# Covering a strand edge and its neighbours on a PqqD family protein

The surface covered here belongs to a bacterial PqqD family protein: an exposed strand edge, with a group of helices on one side and a sheet face rich in valine, isoleucine and leucine on the other. The 94-residue minibinder starts with a lysine-rich tail, pairs a short strand with that edge, and lays its helices over the sheet.

Target: MNASTGQLDIKFEKNPSVVTRKVAGETILVPITKSIGNEPCLYTLDDTATFLWERLDGQRTGRDLVNELALSYEVGQEQAVTDVQAFLEQLKSVELVRSL

Starting binder: KKKKKKKKKGGGGGKFTFVKKISPPEFLKILKKDPNYEEILEEFFDDLLEVAKKTSERDAAVLYDYYRIIAESGDFDEDFLSSLRRRMEEALKQ

Structure prediction before any mutation:
Amino acid sequence: MNASTGQLDIKFEKNPSVVTRKVAGETILVPITKSIGNEPCLYTLDDTATFLWERLDGQRTGRDLVNELALSYEVGQEQAVTDVQAFLEQLKSVELVRSL
Amino acid sequence: KKKKKKKKKGGGGGKFTFVKKISPPEFLKILKKDPNYEEILEEFFDDLLEVAKKTSERDAAVLYDYYRIIAESGDFDEDFLSSLRRRMEEALKQ
Repeated sequence: MNASTGQLDIKFEKNPSVVTRKVAGETILVPITKSIGNEPCLYTLDDTATFLWERLDGQRTGRDLVNELALSYEVGQEQAVTDVQAFLEQLKSVELVRSL
Repeated sequence: KKKKKKKKKGGGGGKFTFVKKISPPEFLKILKKDPNYEEILEEFFDDLLEVAKKTSERDAAVLYDYYRIIAESGDFDEDFLSSLRRRMEEALKQ
């Protein structure tokens, strides 16, 4: 109950080295700086992740993202917290987002 | 309650599915669903080059990797590939 508040109180932004493109109805993320030494990779986002990605503007906290997700989707508050925390952790782990 | 119309699909499986890693060949399959895919690919390279110029010289390796994969796909004619390579090389000289 402890770790759940850390992400919720800090602001997040998209990593500026990531190109975003919508192609054939899909949201594609292309990191420039992190594929050196390996084959390049890209990422697709599902509908929920696209919604959250579009709101990563350096001004919204994790809590803001939770509130917006719960307002727009049929999801309970507790599940929205879990989903946003998982989303942020996943994207941070591959350096698509940065905490401020 | 009427404001919440959307059903959540991405996170519904209990699995970590918000972001899915894809290969460049998988990206090319998605790209080719659009009949204007060559024009879209040129724009994609323009975006990559713009970001690469803002970061570091190491980022240029990613662009050459993408070019190699596109060239090796067999999906594009030599005129297009030559045009794309020249565009990339000229921008990187800056």

Every structure and binding outcome here is a prediction, with no experimental measurement behind it. A script picks the swaps, all in the binder, and each design is compared with the incumbent, the best design so far. Residues belong to the binder unless marked as the target's.

## The strand and its flanks

Q: Should we expect F18Y, F44L and A71K to leave binding intact, or change it?

A: Change it for the better, the prediction says, and all three carry forward. Just before the binder's strand, Y18 keeps a ring against target A49, A86 and F87 and adds a hydrogen bond to target D83. In the second helix, L44 retains target V30 and also reaches target V19. Position 71 makes no lasting contact either way. No swap can claim the gain alone.

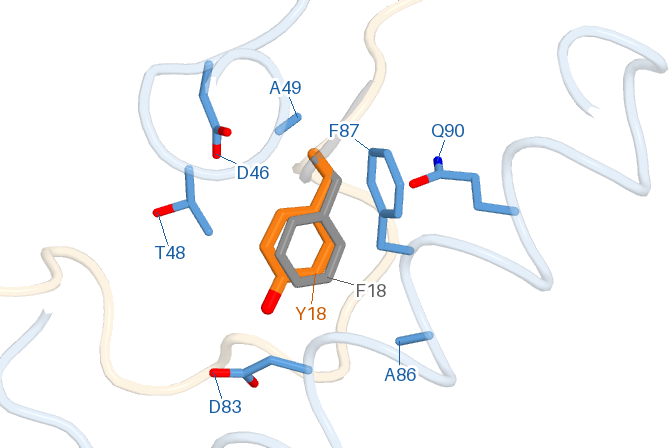
F18Y near target D83, A86 and F87, with the old side chain gray, the new one orange and target residues blue. Throughout, dashed lines are the polar contacts of just the one model drawn; the text counts only contacts that most of the models share.

Q: Do K5F and Y66W hurt binding?

A: No, predicted binding is essentially unchanged, so the incumbent stays. In the tail, F5 trades a hydrogen bond to target A70 for contacts including target L69 and V75, while K2 takes over the bond, perhaps compensating. In the third helix, W66 covers target V30, P40 and L42 as tyrosine does.

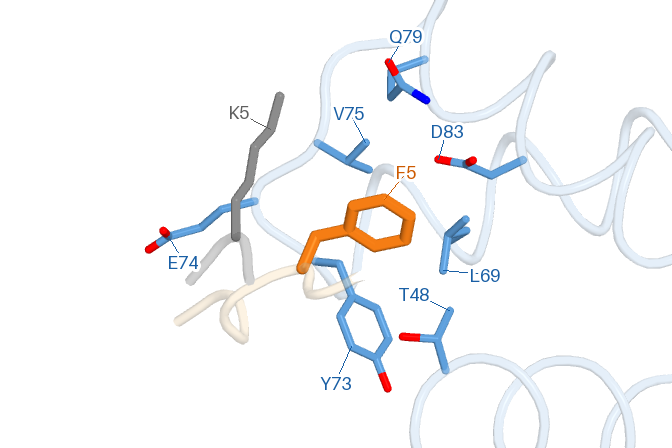
K5F near target L69, Y73 and V75, with the old binder overlaid on the new pose.

Q: How would you characterise the effect of Y18L, K21M and I22W?

A: Very unfavourable: predicted binding suffers badly. L18 keeps its backbone bond to target D46 but loses target A49, D83 and A86, suggesting leucine cannot fill the ring's space. Along the strand, M21 keeps lysine's neighbours, while bulky W22 shifts its side-chain contact from target L42 to target Y43. Either could share the blame.

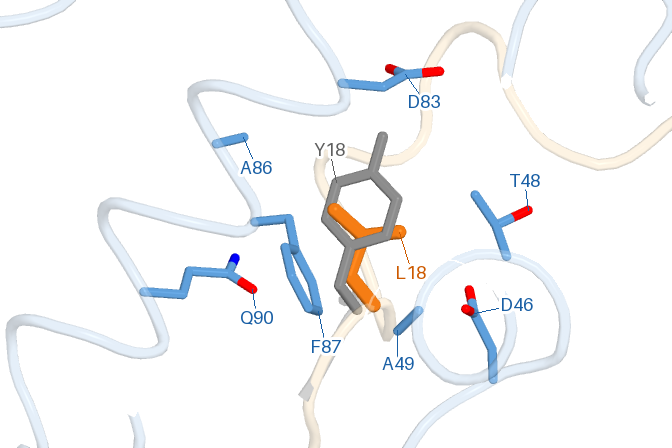
Y18L near target T48, A49, A86 and F87.

Q: With F27E, L31Y and Y66W, does binding drop?

A: Yes, it is predicted to drop. In the first helix, E27 loses phenylalanine's contact with target I28 and puts a charge beside greasy target L42. Y31 still meets target V23, while W66 now holds only target L42. Since Y66W was tolerated earlier, F27E is a plausible culprit.

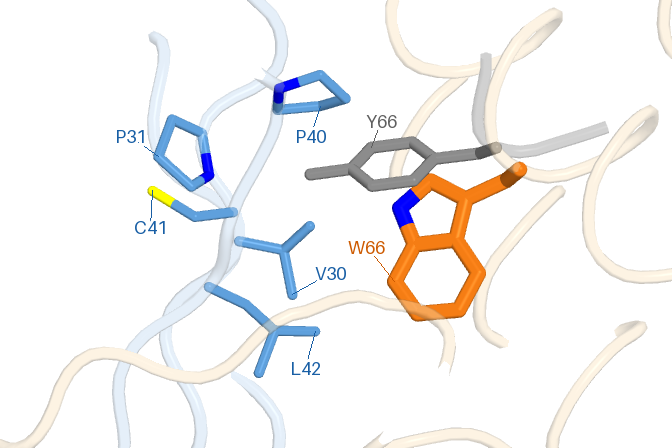
Y66W near target V30, P40 and L42.

Q: Do Y18F and E57Q give the target a stronger partner?

A: No, an equivalent one in the model. F18 gives up the hydrogen bond to target D83 but fills the same pocket, so the ring seems to matter more than the hydroxyl. Loop position 57 only grazes target I32 with either side chain.

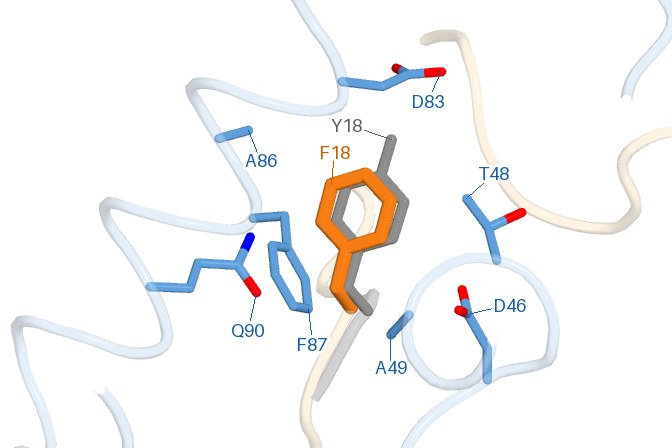
Y18F near target D83, F87 and Q90.

## The sheet face and its borders

Q: Should we expect L44M and L63S to change binding?

A: They should leave it intact, by prediction. M44 loosens leucine's hold on target V19 and V30, and S63 loses a faint touch on target I32. Close packing at these helix positions appears dispensable.

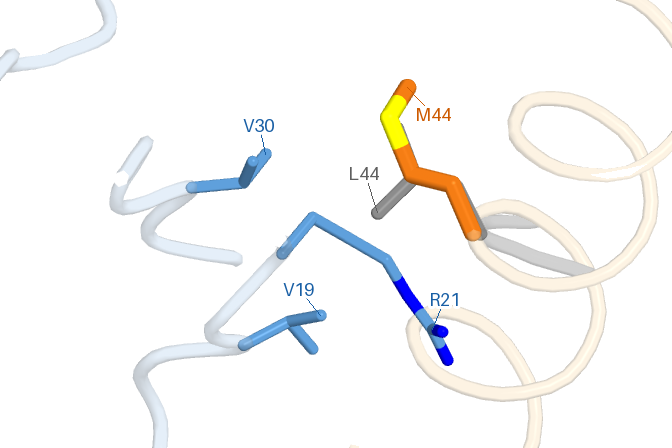
L44M near target V19, R21 and V30.

Q: Do S23I, I30K and V51M hurt binding?

A: Yes, predicted binding falls sharply. K30 replaces nonpolar contact with target V23 by a salt bridge to target E26, possibly a poor trade at an exposed edge. M51 keeps target S17, V19 and I32 but may crowd them. I23 loses serine's slight contact with target L42, and the tail sheds contacts too. The cause is not isolated.

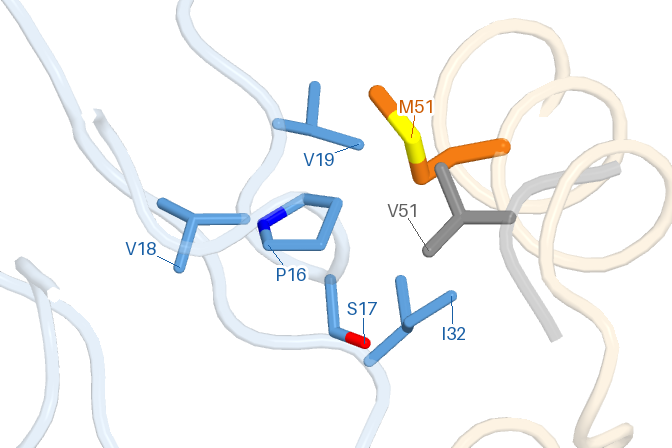
V51M near target S17, V19 and I32.

Q: What is the effect of K20I, L31M and L63N?

A: Neutral: computed binding is unaltered. Position 20 bonds to target T44 through its backbone, which isoleucine also supplies. M31 still covers target V23, and N63 gives up only a marginal contact.

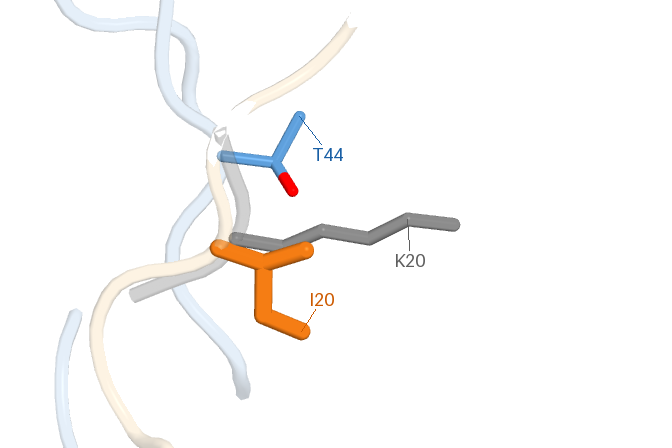
K20I beside target T44.

Q: With D34E and A52H, does binding drop?

A: No, it climbs in the prediction, and this becomes the incumbent. In the loop after the first helix, D34 only brushes target A24; E34, one carbon longer, rests against it and hydrogen-bonds to its backbone. H52 meets target I32 as alanine does, and Y66 gains a bond to the backbone of target P31. Extra reach at 34 is an appealing explanation, but the swaps arrive together.

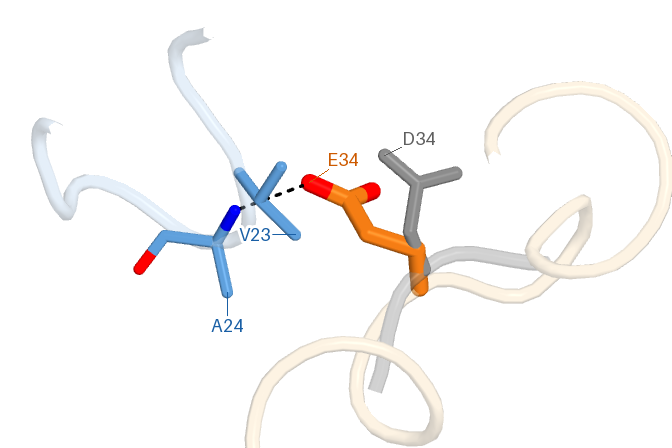
D34E beside target V23 and A24.

Q: Do E34Q, E57D and D59T make a stronger partner?

A: No, a weaker one is predicted. Q34 stays against target A24 but loses the hydrogen bond, while T59 exchanges a salt bridge with target K34 for contact with target I32. D57 loses its faint contact. The acids at 34 and 59 are both candidates, since a carboxylate suits a backbone NH or a lysine.

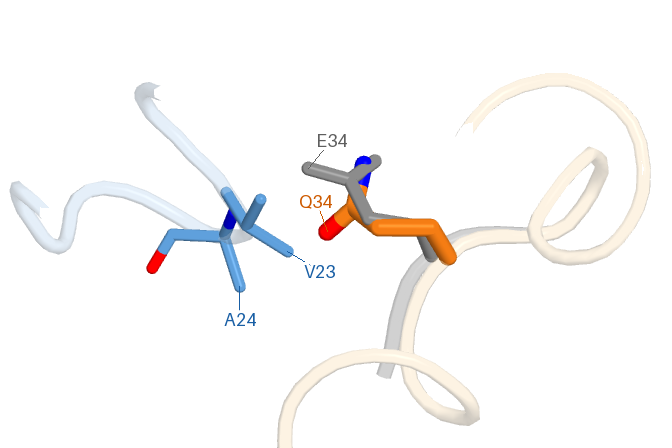
E34Q beside target V23 and A24.

Q: Should we expect T55E and A61S to change binding?

A: No, modelled binding stays intact. E55, in the second helix, leans on target P16 as threonine does, and S61 just reaches target K34. These outlying sites seem to accept polar side chains.

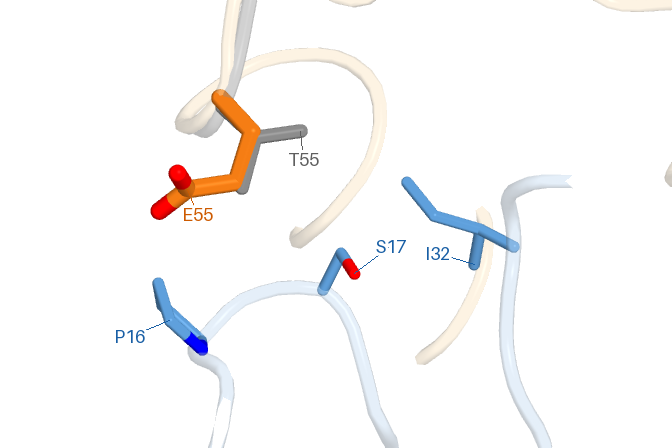
T55E near target P16, S17 and I32.

Q: Do Y18F and D59E hurt binding?

A: No, the prediction is essentially unchanged. The ring at 18 again manages without its hydroxyl. E59 loses the salt bridge to target K34, but D65 forms one, so a neighbouring acid may stand in.

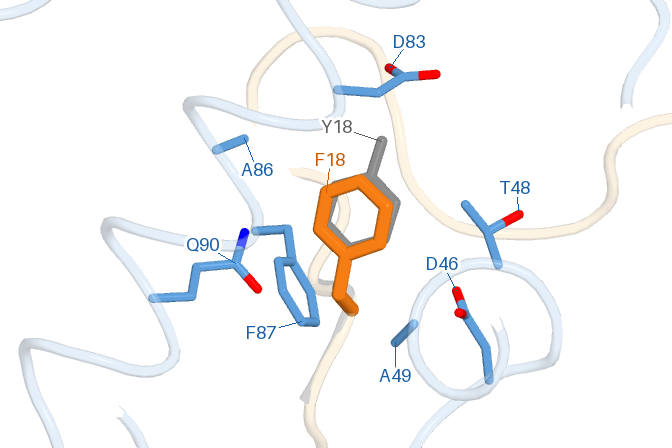
Y18F near target A49, D83 and F87.

## The tail and the strand's surroundings

Q: How would you characterise K8Y, I22N and F27M?

A: Strongly unfavourable for predicted binding. Y8 replaces the tail's salt bridge to target D83 with a hydrogen bond and broader packing. N22 adds hydrogen bonds but loses target Y43, and M27 loses target I28. Removing both isoleucine and a ring around target L42 may cost more than the new bonds repay.

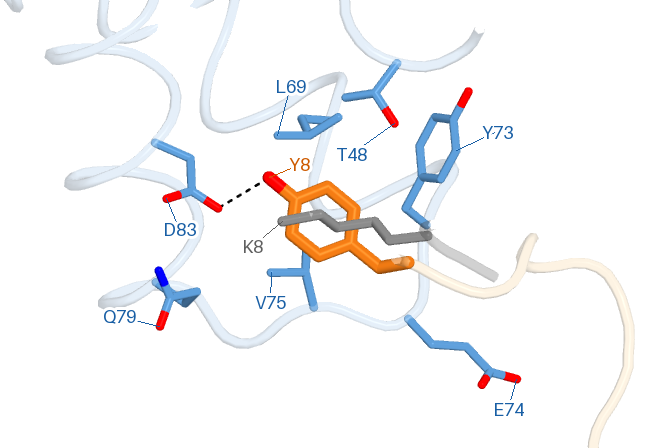
K8Y near target Y73, V75 and D83.

Q: With P24K, I40V and E57V, does binding drop?

A: No, it holds steady in the model. In the first helix, K24 trades proline's packing against target P40 and L42 for a hydrogen bond to the former's backbone. V40 remains marginal, and V57 settles against target I32 and T33 without evident benefit.

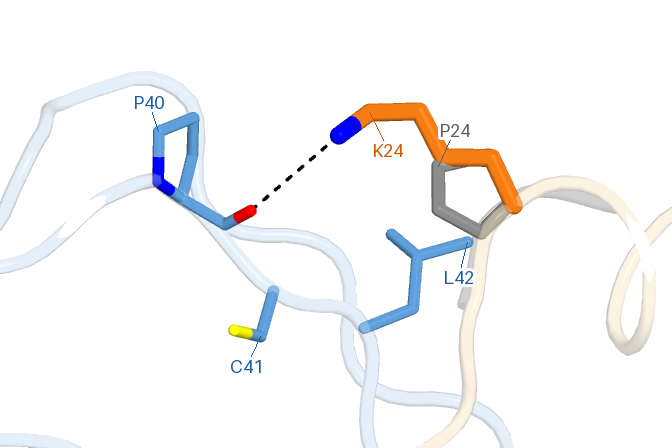
P24K near target P40, C41 and L42.

Q: Do K8R, P24H and L48M make a stronger partner?

A: No, a predicted equal. R8 preserves the salt bridge to target D83, H24 keeps proline's neighbours and adds a hydrogen bond, and M48 covers target V19, V30 and I32 as leucine does. Each broadly retains its old job.

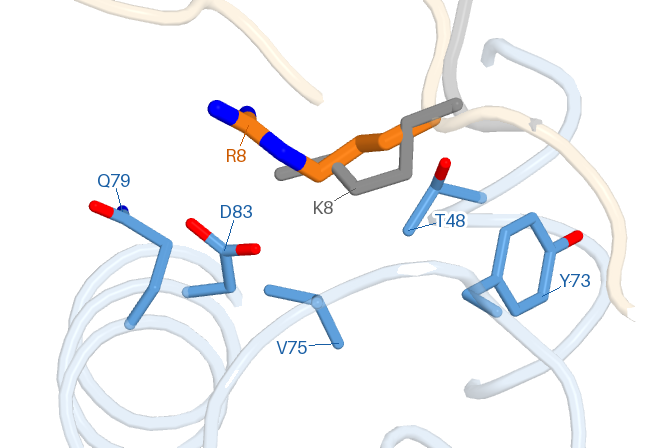
K8R near target Y73, V75 and D83.

Q: Should we expect K5N and K6M to change binding?

A: No, it is predicted to stay intact. N5 lets go of target A70, L71 and S72, and M6 loses backbone bonds to target S72 and E74 while touching target Y73 and V75. The tail appears able to rearrange cheaply.

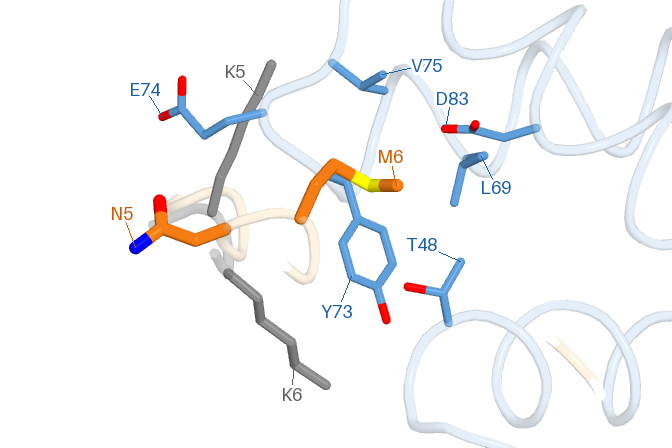
K5N and K6M near target Y73, E74 and V75, with the old binder overlaid on the new pose.

Q: Do Y18F and K20Q hurt binding?

A: No, computed binding is much the same. F18 keeps the ring's packing, and Q20 preserves the backbone pairing with target T44, which needs no lysine.

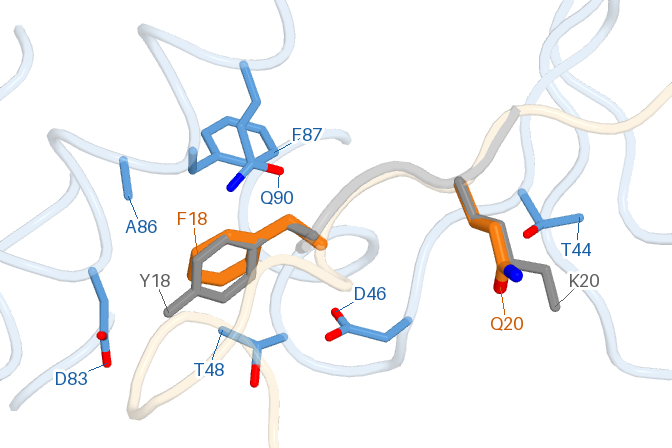
Y18F and K20Q near target T44, D46 and F87.

Q: What is the effect of K5A, K6E and K7G?

A: Neutral, by prediction. A5 keeps only target Y73, while E6 and G7 drift toward target D46. K8 loses its salt bridge, and K2 picks up target A70, L71 and S72. Again, another lysine may be filling in.

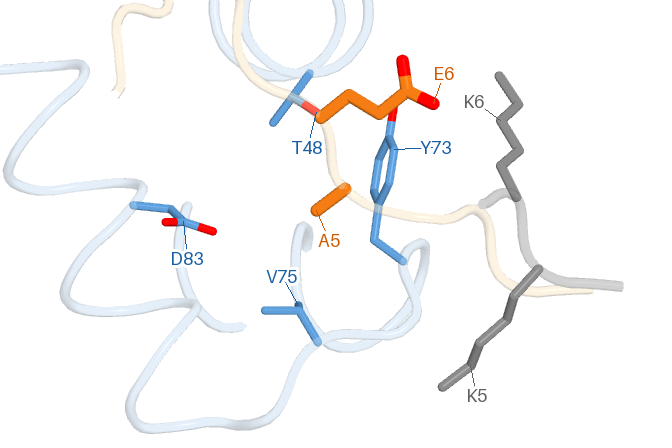
K5A and K6E near target Y73, V75 and D83, with the old binder overlaid on the new pose.

## The whole interface

The best design carries F18Y, F44L, A71K, D34E and A52H. It is predicted to bind better than the start, with a confidently modelled interface.

Final binder: KKKKKKKKKGGGGGKFTYVKKISPPEFLKILKKEPNYEEILEELFDDLLEVHKKTSERDAAVLYDYYRIIKESGDFDEDFLSSLRRRMEEALKQ

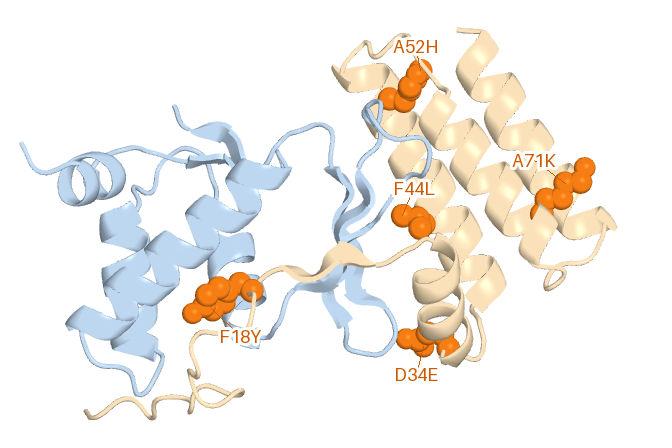
The final complex, with the target pale blue, the binder pale orange and side chains that differ from the start as orange spheres.

The predictions favor an aromatic ring at 18, either tyrosine or phenylalanine, against target A49, A86 and F87, followed by a strand pairing with target T44 and L42. They favor nonpolar cover for the sheet: I22 and F27 around target L42, I30 on target V23, and L48 and V51 over target V19 and I32, with a ring at 66 near target P40. At the border, they favor glutamate at 34 reaching target A24, kept together with H52, and perhaps an acid near target K34.

Positions 5 to 7 in the tail, along with 20, 24 and 63, look forgiving. The changes to avoid, each inferred from designs with several swaps, are losing the ring at 18 or 27, making 22 much bulkier or polar, charging 30, enlarging 51, and removing the acids at 34 and 59 together.